Engineer: This site on an acyl carrier protein from a candidate division NC10 bacterium mixes acidic and greasy helix surfaces with a loop and an arginine-rich tail. How should an antibody Fv divide its side chains between pairing charges and covering carbon?

The target is: MQAMKEQYSPMADGGTSYETILKDIFARLEPHAKSGRELSESTDLNRDLNLDSLAVMELMFELEDRFNISVPMNLLPEVSTIGDLAKLVQRIEARRR

The starting design is: VH: EVQLVESGGGLVQPGGSLRLSCAASGFTFRLYRMHWVRQAPGKGLEWVGLINTYSGKTIYDPKFQDRATISADNSKNTAYLQMNSLRAEDTAVYYCARESETGLDYWGQGTLVTVSS VL: DIQMTQSPSSLSASVGDRVTITCRASRDIDGLLNWYQQKPGKAPKVLIYYASNLEEGVPSRFSGSGSGTDYTLTISSLQPEDFATYYCLQDDDGFFTFGQGTKVEIK

Computed backbone of the complex, before any changes:
Amino acid sequence: MQAMKEQYSPMADGGTSYETILKDIFARLEPHAKSGRELSESTDLNRDLNLDSLAVMELMFELEDRFNISVPMNLLPEVSTIGDLAKLVQRIEARRR
Amino acid sequence: EVQLVESGGGLVQPGGSLRLSCAASGFTFRLYRMHWVRQAPGKGLEWVGLINTYSGKTIYDPKFQDRATISADNSKNTAYLQMNSLRAEDTAVYYCARESETGLDYWGQGTLVTVSS
Amino acid sequence: DIQMTQSPSSLSASVGDRVTITCRASRDIDGLLNWYQQKPGKAPKVLIYYASNLEEGVPSRFSGSGSGTDYTLTISSLQPEDFATYYCLQDDDGFFTFGQGTKVEIK
Repeated sequence: MQAMKEQYSPMADGGTSYETILKDIFARLEPHAKSGRELSESTDLNRDLNLDSLAVMELMFELEDRFNISVPMNLLPEVSTIGDLAKLVQRIEARRR
Repeated sequence: EVQLVESGGGLVQPGGSLRLSCAASGFTFRLYRMHWVRQAPGKGLEWVGLINTYSGKTIYDPKFQDRATISADNSKNTAYLQMNSLRAEDTAVYYCARESETGLDYWGQGTLVTVSS
Repeated sequence: DIQMTQSPSSLSASVGDRVTITCRASRDIDGLLNWYQQKPGKAPKVLIYYASNLEEGVPSRFSGSGSGTDYTLTISSLQPEDFATYYCLQDDDGFFTFGQGTKVEIK
């Protein structure tokens, strides 16, 4: 009995894994989680964690420092969930020279 | 609302130095990247560099790397550009600008630096 | 470092004309390109961001398109207030580069 779910595999190597980035973000956001609720990659930064745009900017700058990247501000509107943020961090780190 | 005001321009002799200021108001300064852009008379825009005011990290166009220093004082909401070893070709209007998701969305009026003997 | 080639360097056009300005990057910039308008004696202002998004308050006759290395600013019907100099600006890992500019003059 096997249901093989198609999942996205890392194509490029040499960068930080999505899972590692995701765990870092979870740790940073744990103080904002409501009691008895788990953070997940589908957790919305504004709707679920009450982070306003300034708090999201601060979080992003902390991740820039952690992963030594410079995130293009044009891409920020693509970020709504923790998973979106993790994917963006991974994408930018992979492009870094 | 959002305002950027450059100051510190003026006449400088070749080989001299200058320090420009960009006083910011109307936004949370420590959460934006600040840029310096210059324009020689009759010429195009030229990017000098940026500072991330949160981390203090700076990035420069390579042609300025060895003689430009960008800094910020978050207690004064002010960014600075120091330039050394000035030459005639450094004569320009110097702008500061704020970076947001729509690009460089707010600019100062610029300050003129003239390098002449 | 990325080089940006903007063309034409200048053009003459009449009110009502369709105007096309291009920027070409020396490598793929993944749409990370913004367009600016500058009038004499003024600071630039952003028109288009992330290749194709219209900034708030910018007239809909302005549009941006492109991907990879080739990007285009189009003015569908030139108006008197559109005579200005236009610049592209790209972001590559925090390094920014302007195109050389395109001066749009009245014919």

Analyst: Every structure, gain, loss and tie here is a computational estimate, not a measurement. Numbering runs sequentially along each chain. Antibody residues are marked heavy or light; unmarked ones are the target's.

Engineer: The opening round is heavy Y54R/G103Q. Heavy Y54 lies against E58, F61 and E62, hydrogen-bonding to E62, while heavy G103 grazes N74. Does this hurt or help binding?

Analyst: It is predicted to hurt badly. The arginine pairs with E58 but leaves E62, and the glutamine adds no real contact. Complementary charge may be a poor substitute for the tyrosine's fit.

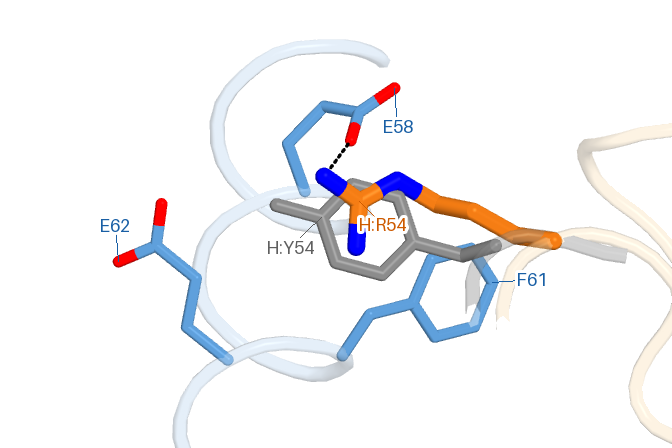
Heavy Y54R by target E58, F61 and E62, with the old side chain gray, the new one orange and target residues blue. In every panel, a dashed line is a polar contact in that particular model; only those that persist from model to model count as bonds in the text.

Engineer: Heavy Y54R returns with heavy S100T and light N34H, where the old residues brush M73 and N74 respectively. Should that keep, gain or lose binding?

Analyst: A large loss is expected. No reliable pose emerges, so contacts cannot explain it.

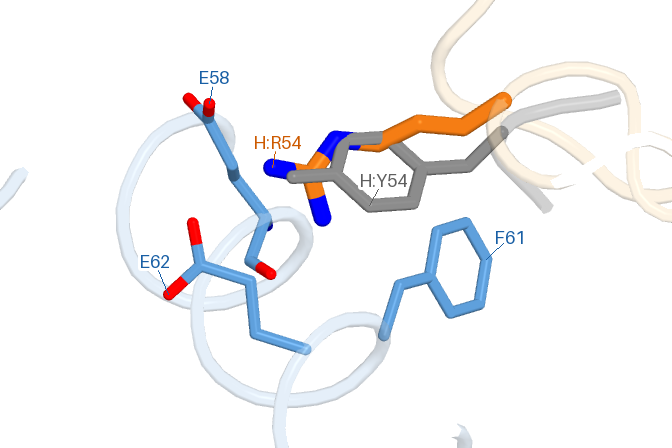
Heavy Y54R, laid onto the earlier pose, near target E58, F61 and E62.

Engineer: In heavy L31F/Y32D/N52F, the leucine being replaced rests on L54 and E58, the tyrosine skims F61, and the asparagine hydrogen-bonds to E64. Stronger or weaker?

Analyst: Much weaker in the prediction, with no dependable placement. The added rings might crowd the helix, but that is conjecture.

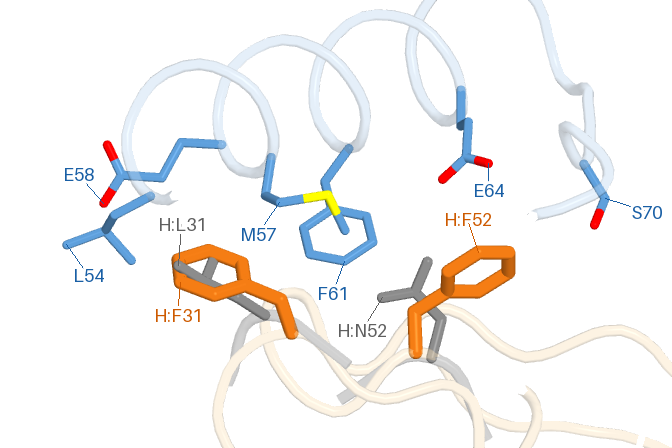
Heavy L31F/N52F with target L54, E58, F61 and E64.

Engineer: Next is heavy R33M/I59L with light D93E. Heavy R33 pairs with E64, hydrogen-bonds to S70 and the V71 backbone, and touches M73. Heavy I59 grazes S70, and light D93 meets R96. Help or harm?

Analyst: Severe predicted harm. Methionine rests on F61, leucine still grazes S70, and glutamate shifts to R95. Losing the arginine's polar network is a plausible cause, though not isolated.

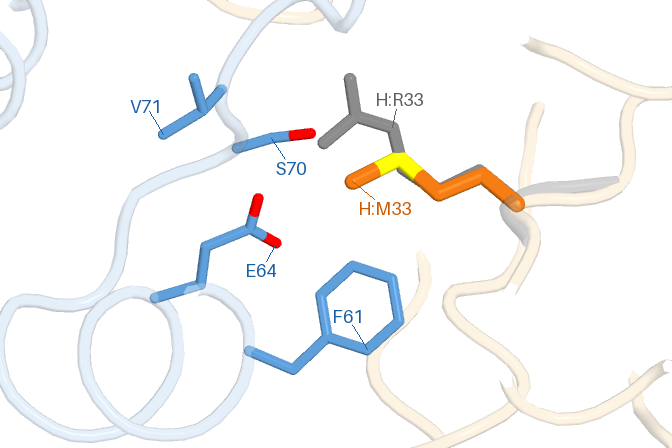
Heavy R33M, the old binder laid onto the new pose, near target F61, E64, S70 and V71.

Engineer: What is expected of heavy Y32W with light L32M/D92A? Heavy Y32 skims F61, light L32 covers P72 and L75, and light D92 pairs with R95.

Analyst: Binding is likely to fall steeply. Tryptophan adds little, and methionine extends to I92 and R95. Alanine holds R95 only through its backbone, while heavy Y54 leaves E62. The extra packing apparently cannot repay the lost polar bonds.

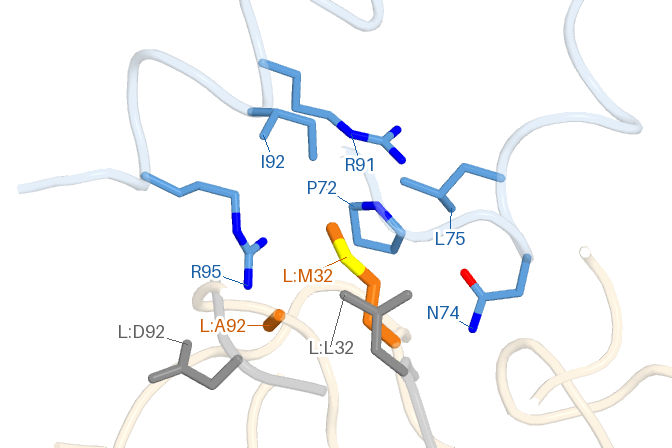
Light L32M/D92A among target P72, L75, I92 and R95.

Engineer: Would heavy N52D/Y54R with light D93V be stronger or weaker? Those positions currently engage E64, the E58–E62 stretch and R96, respectively.

Analyst: Far weaker, as modelled, and without a trustworthy pose. An aspartate beside E64 could be repelled, but the changes cannot be separated.

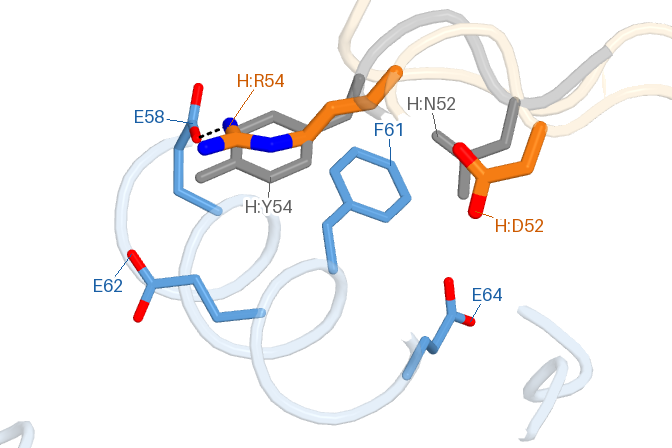
Heavy N52D/Y54R with target E58, F61, E62 and E64.

Engineer: Light L32Y/D93H puts rings in place of the leucine on P72 and L75 and the aspartate on R96. Does it hurt or help?

Analyst: The prediction is that it hurts greatly. The complex has no convincing arrangement, leaving the cause open.

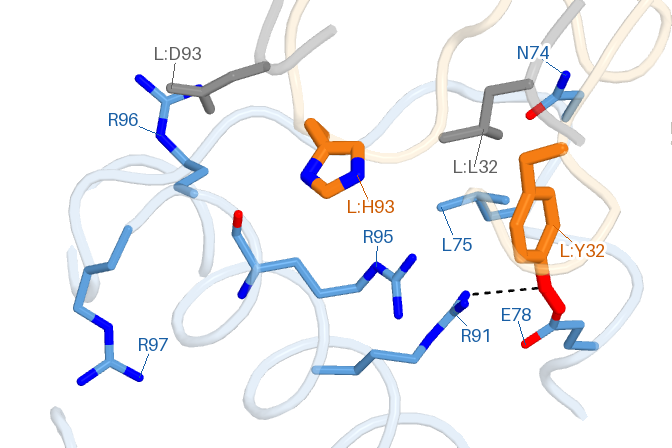
Light L32Y/D93H near target N74, L75, R95 and R96.

Engineer: Light D93N/G94K changes that same aspartate and a glycine just reaching S70. Is binding kept, gained or lost?

Analyst: A major loss is likely. Neither new residue holds a stable contact. Removing an acid and adding a base may sit poorly beside the target's arginines.

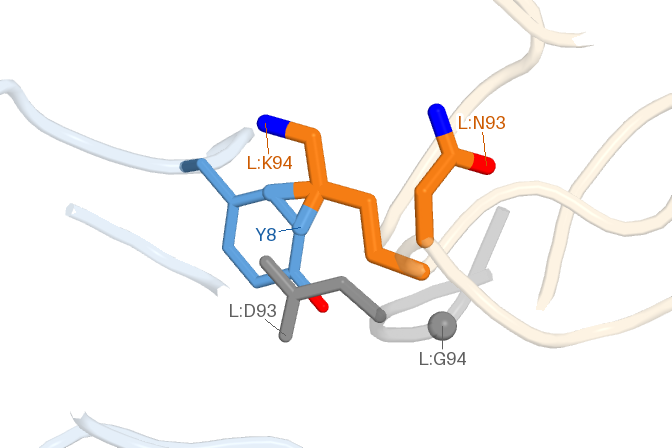
Light D93N/G94K, the old binder laid onto the new pose, with target Y8.

Engineer: How would you rate heavy Y54F with light L32E? It removes the hydroxyl at E62 and the leucine over P72 and L75.

Analyst: As a much weaker binder, computationally. Phenylalanine keeps E58 and F61 but loses E62. Glutamate hydrogen-bonds to N74 but abandons L75, and heavy R33 loses E64 and V71. A charge probably suits that greasy patch badly.

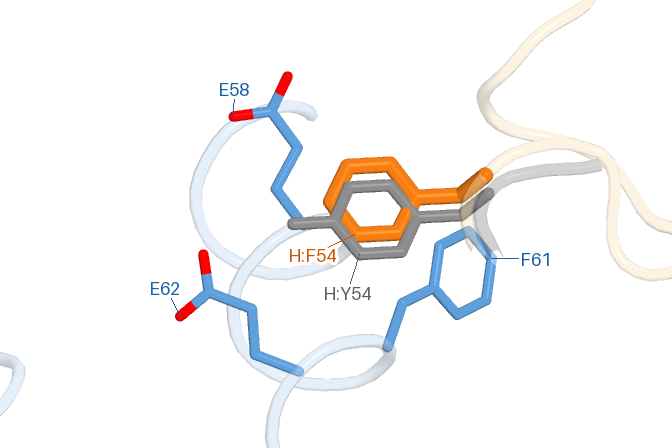
Heavy Y54F against target E58, F61 and E62.

Engineer: Light D28S/G94N alters residues with only glancing contacts, to R95 and S70 respectively. Does it help or hurt?

Analyst: It hurts the predicted binding considerably. Both replacements stay marginal, so local contacts explain little, although the bridge from heavy R33 to E64 disappears.

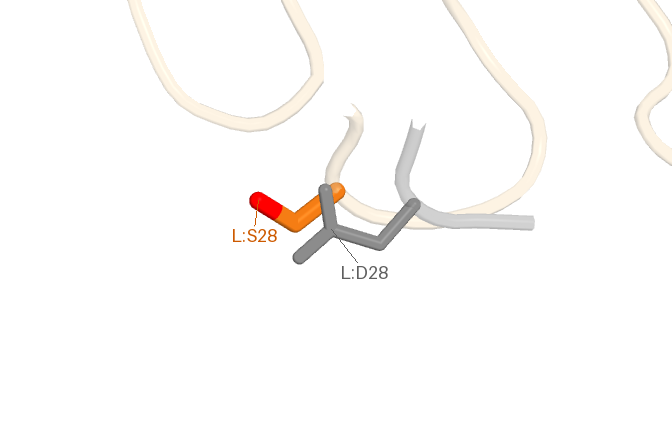
Light D28S, with no target residue near enough to draw.

Engineer: Consider heavy E99Q with light R27Y/Y50G. Heavy E99 touches M73, and light R27 sits near the like-charged R97. Light Y50 covers N74 and L75 and hydrogen-bonds to E78. Keep, gain or lose?

Analyst: Expect a big loss. Glutamine retains M73 and the new tyrosine finds no lasting partner. Glycine merely brushes N74, and heavy E101 loses its backbone bond there. Stripping away the ring probably outweighs any relief of repulsion.

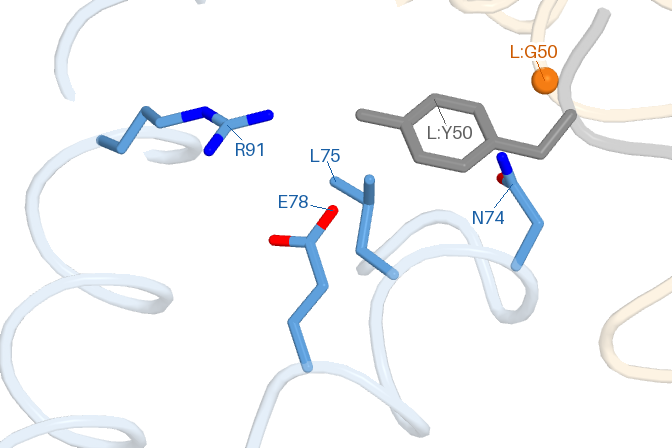
Light Y50G beside target N74, L75 and E78.

Engineer: Light N34L/G94A adds carbon at positions that only skirt N74 and S70. Stronger or weaker?

Analyst: Modelled as far weaker. Neither change adds packing. Some hydrogen bonds appear elsewhere, but heavy R33 loses E64 and M73, and heavy E101 its bond to N74, suggesting an indirect disturbance.

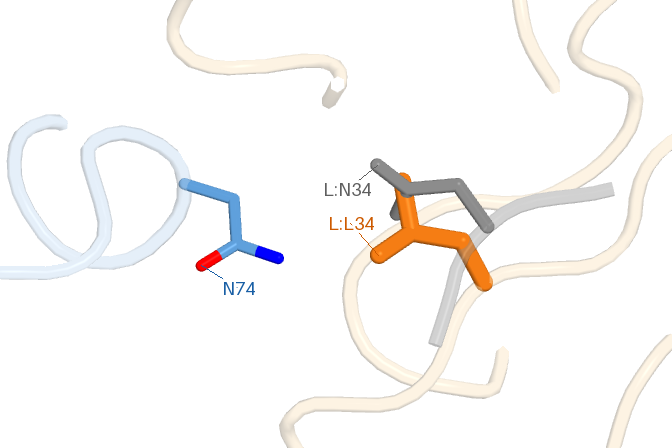
Light N34L next to target N74.

Engineer: Now heavy R30Y with light D28L/D30K. Heavy R30 pairs with E58, light D30 pairs with R91, and light D28 grazes R95. Is that harmful or helpful?

Analyst: Harmful by prediction, though less drastically. Tyrosine only skims E58 and F61, and neither light-chain replacement keeps a contact. The broken salt bridges are the likely cost.

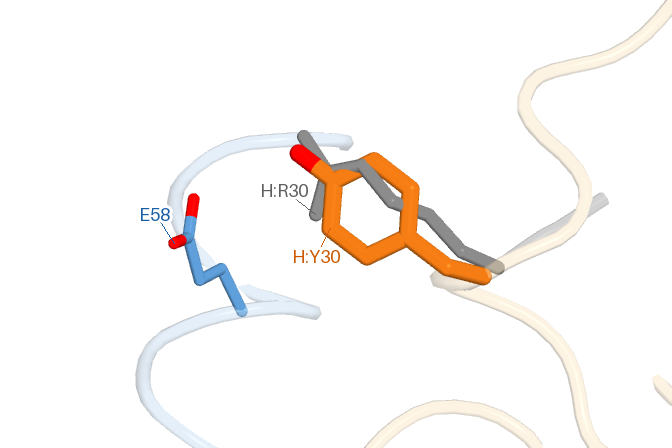
Heavy R30Y near target E58.

Engineer: Heavy N52V with light G94W replaces the asparagine bonded to E64 and the glycine by S70. What should happen to binding?

Analyst: It is likely to gain, and this becomes the incumbent. Valine settles on F61. Tryptophan spreads over N68, I69, S70 and R96, hydrogen-bonding to the R96 backbone. Added surface coverage may compensate for heavy R33 losing E64 and V71, but neither change can take sole credit.

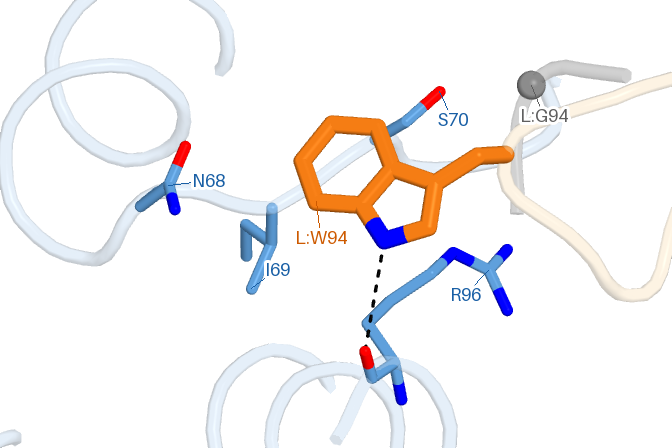
Light G94W with target N68, I69, S70 and R96.

Engineer: On that incumbent, heavy L31 contacts L54 and M57, and light N34 hydrogen-bonds to N74. Is heavy L31V with light N34F stronger or weaker?

Analyst: Predicted to be much weaker. Valine keeps the packing, but phenylalanine forfeits the N74 bond and light Y50 loses its bond to E78. Heavy R33 recovers E64 and V71, so the trouble may lie around N74.

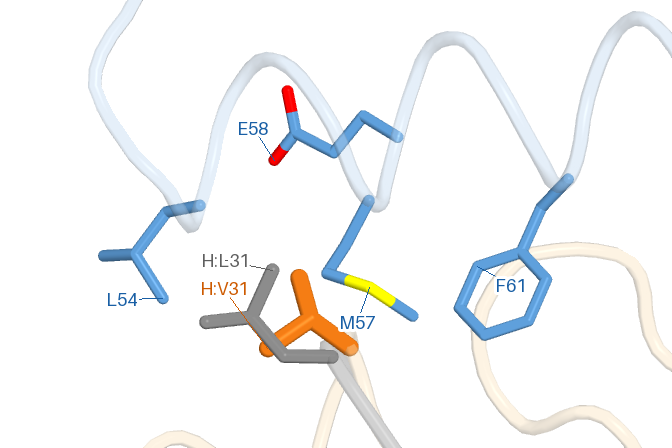
Heavy L31V, the old binder laid onto the new pose, with target L54, M57, E58 and F61.

Engineer: Take heavy S55T/E101V with light D93Y. Heavy S55 grazes D65, heavy E101 touches P77 and bonds to N74 through its backbone, and light D93 now only brushes R96. Hurt or help?

Analyst: It is computed to help, giving a new incumbent. Threonine meets F61 and D65. Valine covers M73, L76 and P77 while keeping the backbone bond, and tyrosine lies on P72, I92 and R95. Heavy R33 also regains E64. Together they seem to replace underused polar groups with better packing.

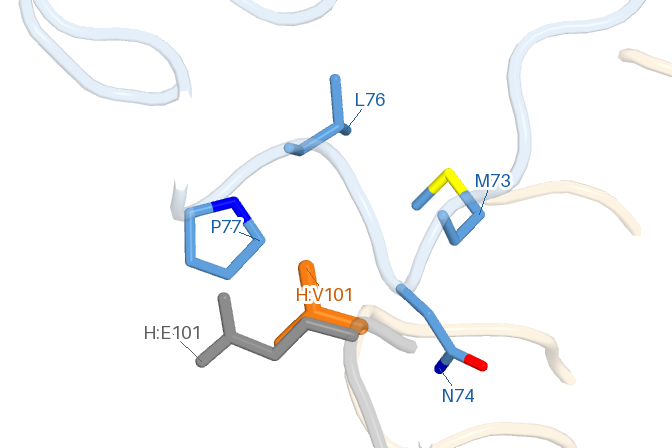
Heavy E101V against target M73, N74, L76 and P77.

Engineer: From there, heavy Y54F with light D92E removes the hydroxyl bonded to E62 and lengthens an aspartate that now lacks a steady partner. Keep, gain or lose?

Analyst: Likely to lose binding. Glutamate bridges to R95, but phenylalanine gives up E62, and light D91 and light Y93 slip off P72. Every variant replacing heavy Y54 fares worse, which suggests its hydroxyl matters, though it never changes alone.

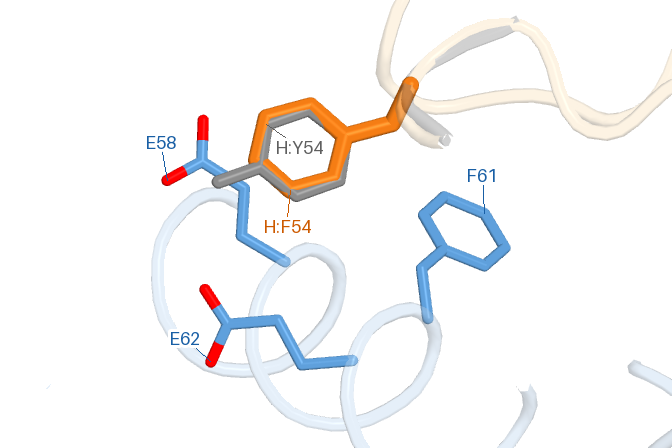
Heavy Y54F beside target E58, F61 and E62.

Engineer: Heavy V52T with light W94G alters the valine on F61 and removes the ring over N68, I69, S70 and R96. Stronger or weaker?

Analyst: Neither; predicted binding is comparable, and the incumbent stays. Threonine still rests on F61, while glycine only grazes S70. So the tryptophan looks dispensable here despite its broad contact, and a small branched residue at heavy 52 may matter more.

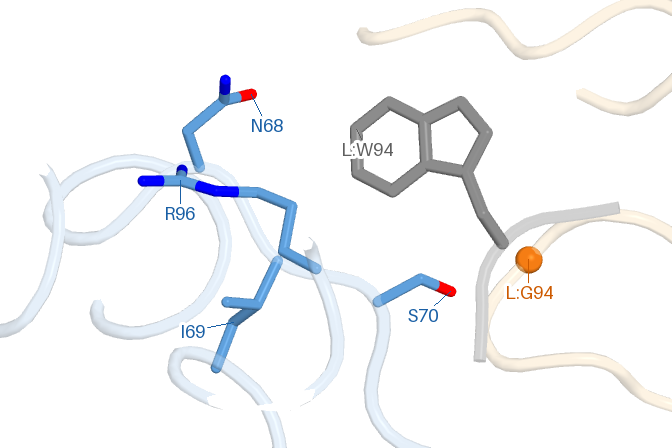
Light W94G with target N68, I69, S70 and R96.

Engineer: Which design comes out best, and what does this target want?

Analyst: The best predicted binder carries heavy N52V/S55T/E101V and light D93Y/G94W, and its interface is modelled with confidence: VH: EVQLVESGGGLVQPGGSLRLSCAASGFTFRLYRMHWVRQAPGKGLEWVGLIVTYTGKTIYDPKFQDRATISADNSKNTAYLQMNSLRAEDTAVYYCARESVTGLDYWGQGTLVTVSS VL: DIQMTQSPSSLSASVGDRVTITCRASRDIDGLLNWYQQKPGKAPKVLIYYASNLEEGVPSRFSGSGSGTDYTLTISSLQPEDFATYYCLQDDYWFFTFGQGTKVEIK

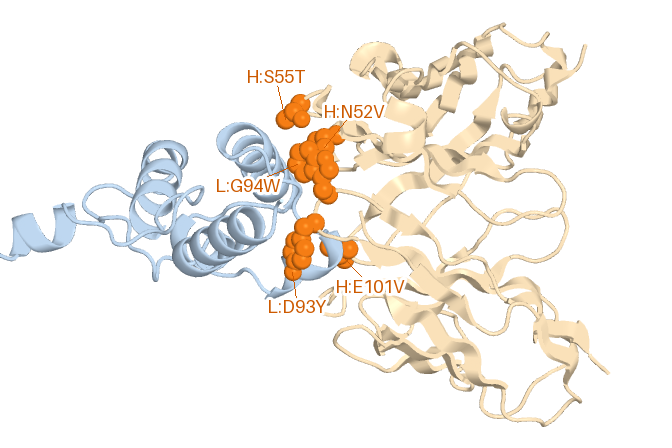
The whole final complex, target pale blue and binder pale orange, with side chains that differ from the start as orange spheres.

Analyst: The predictions favor polar anchors surrounded by close packing. The acidic helix suits arginines at heavy 30 and 33, facing E58 and E64, and tyrosine at heavy 54 for F61 and E62. Small branched residues fit heavy 52 and 55 against F61, and valine at heavy 101 covers M73, L76 and P77.

From P72 to E78, they favor light L32, light Y50 and the polar light N34. Toward the basic tail, they favor an acid at light 30 and tyrosine at light 93, with tryptophan optional at light 94. They discourage removing the tyrosines at heavy 54 and light 50, putting charge over L75, or adding lysines near the tail. Because changes come in groups, each single-position preference remains an inference.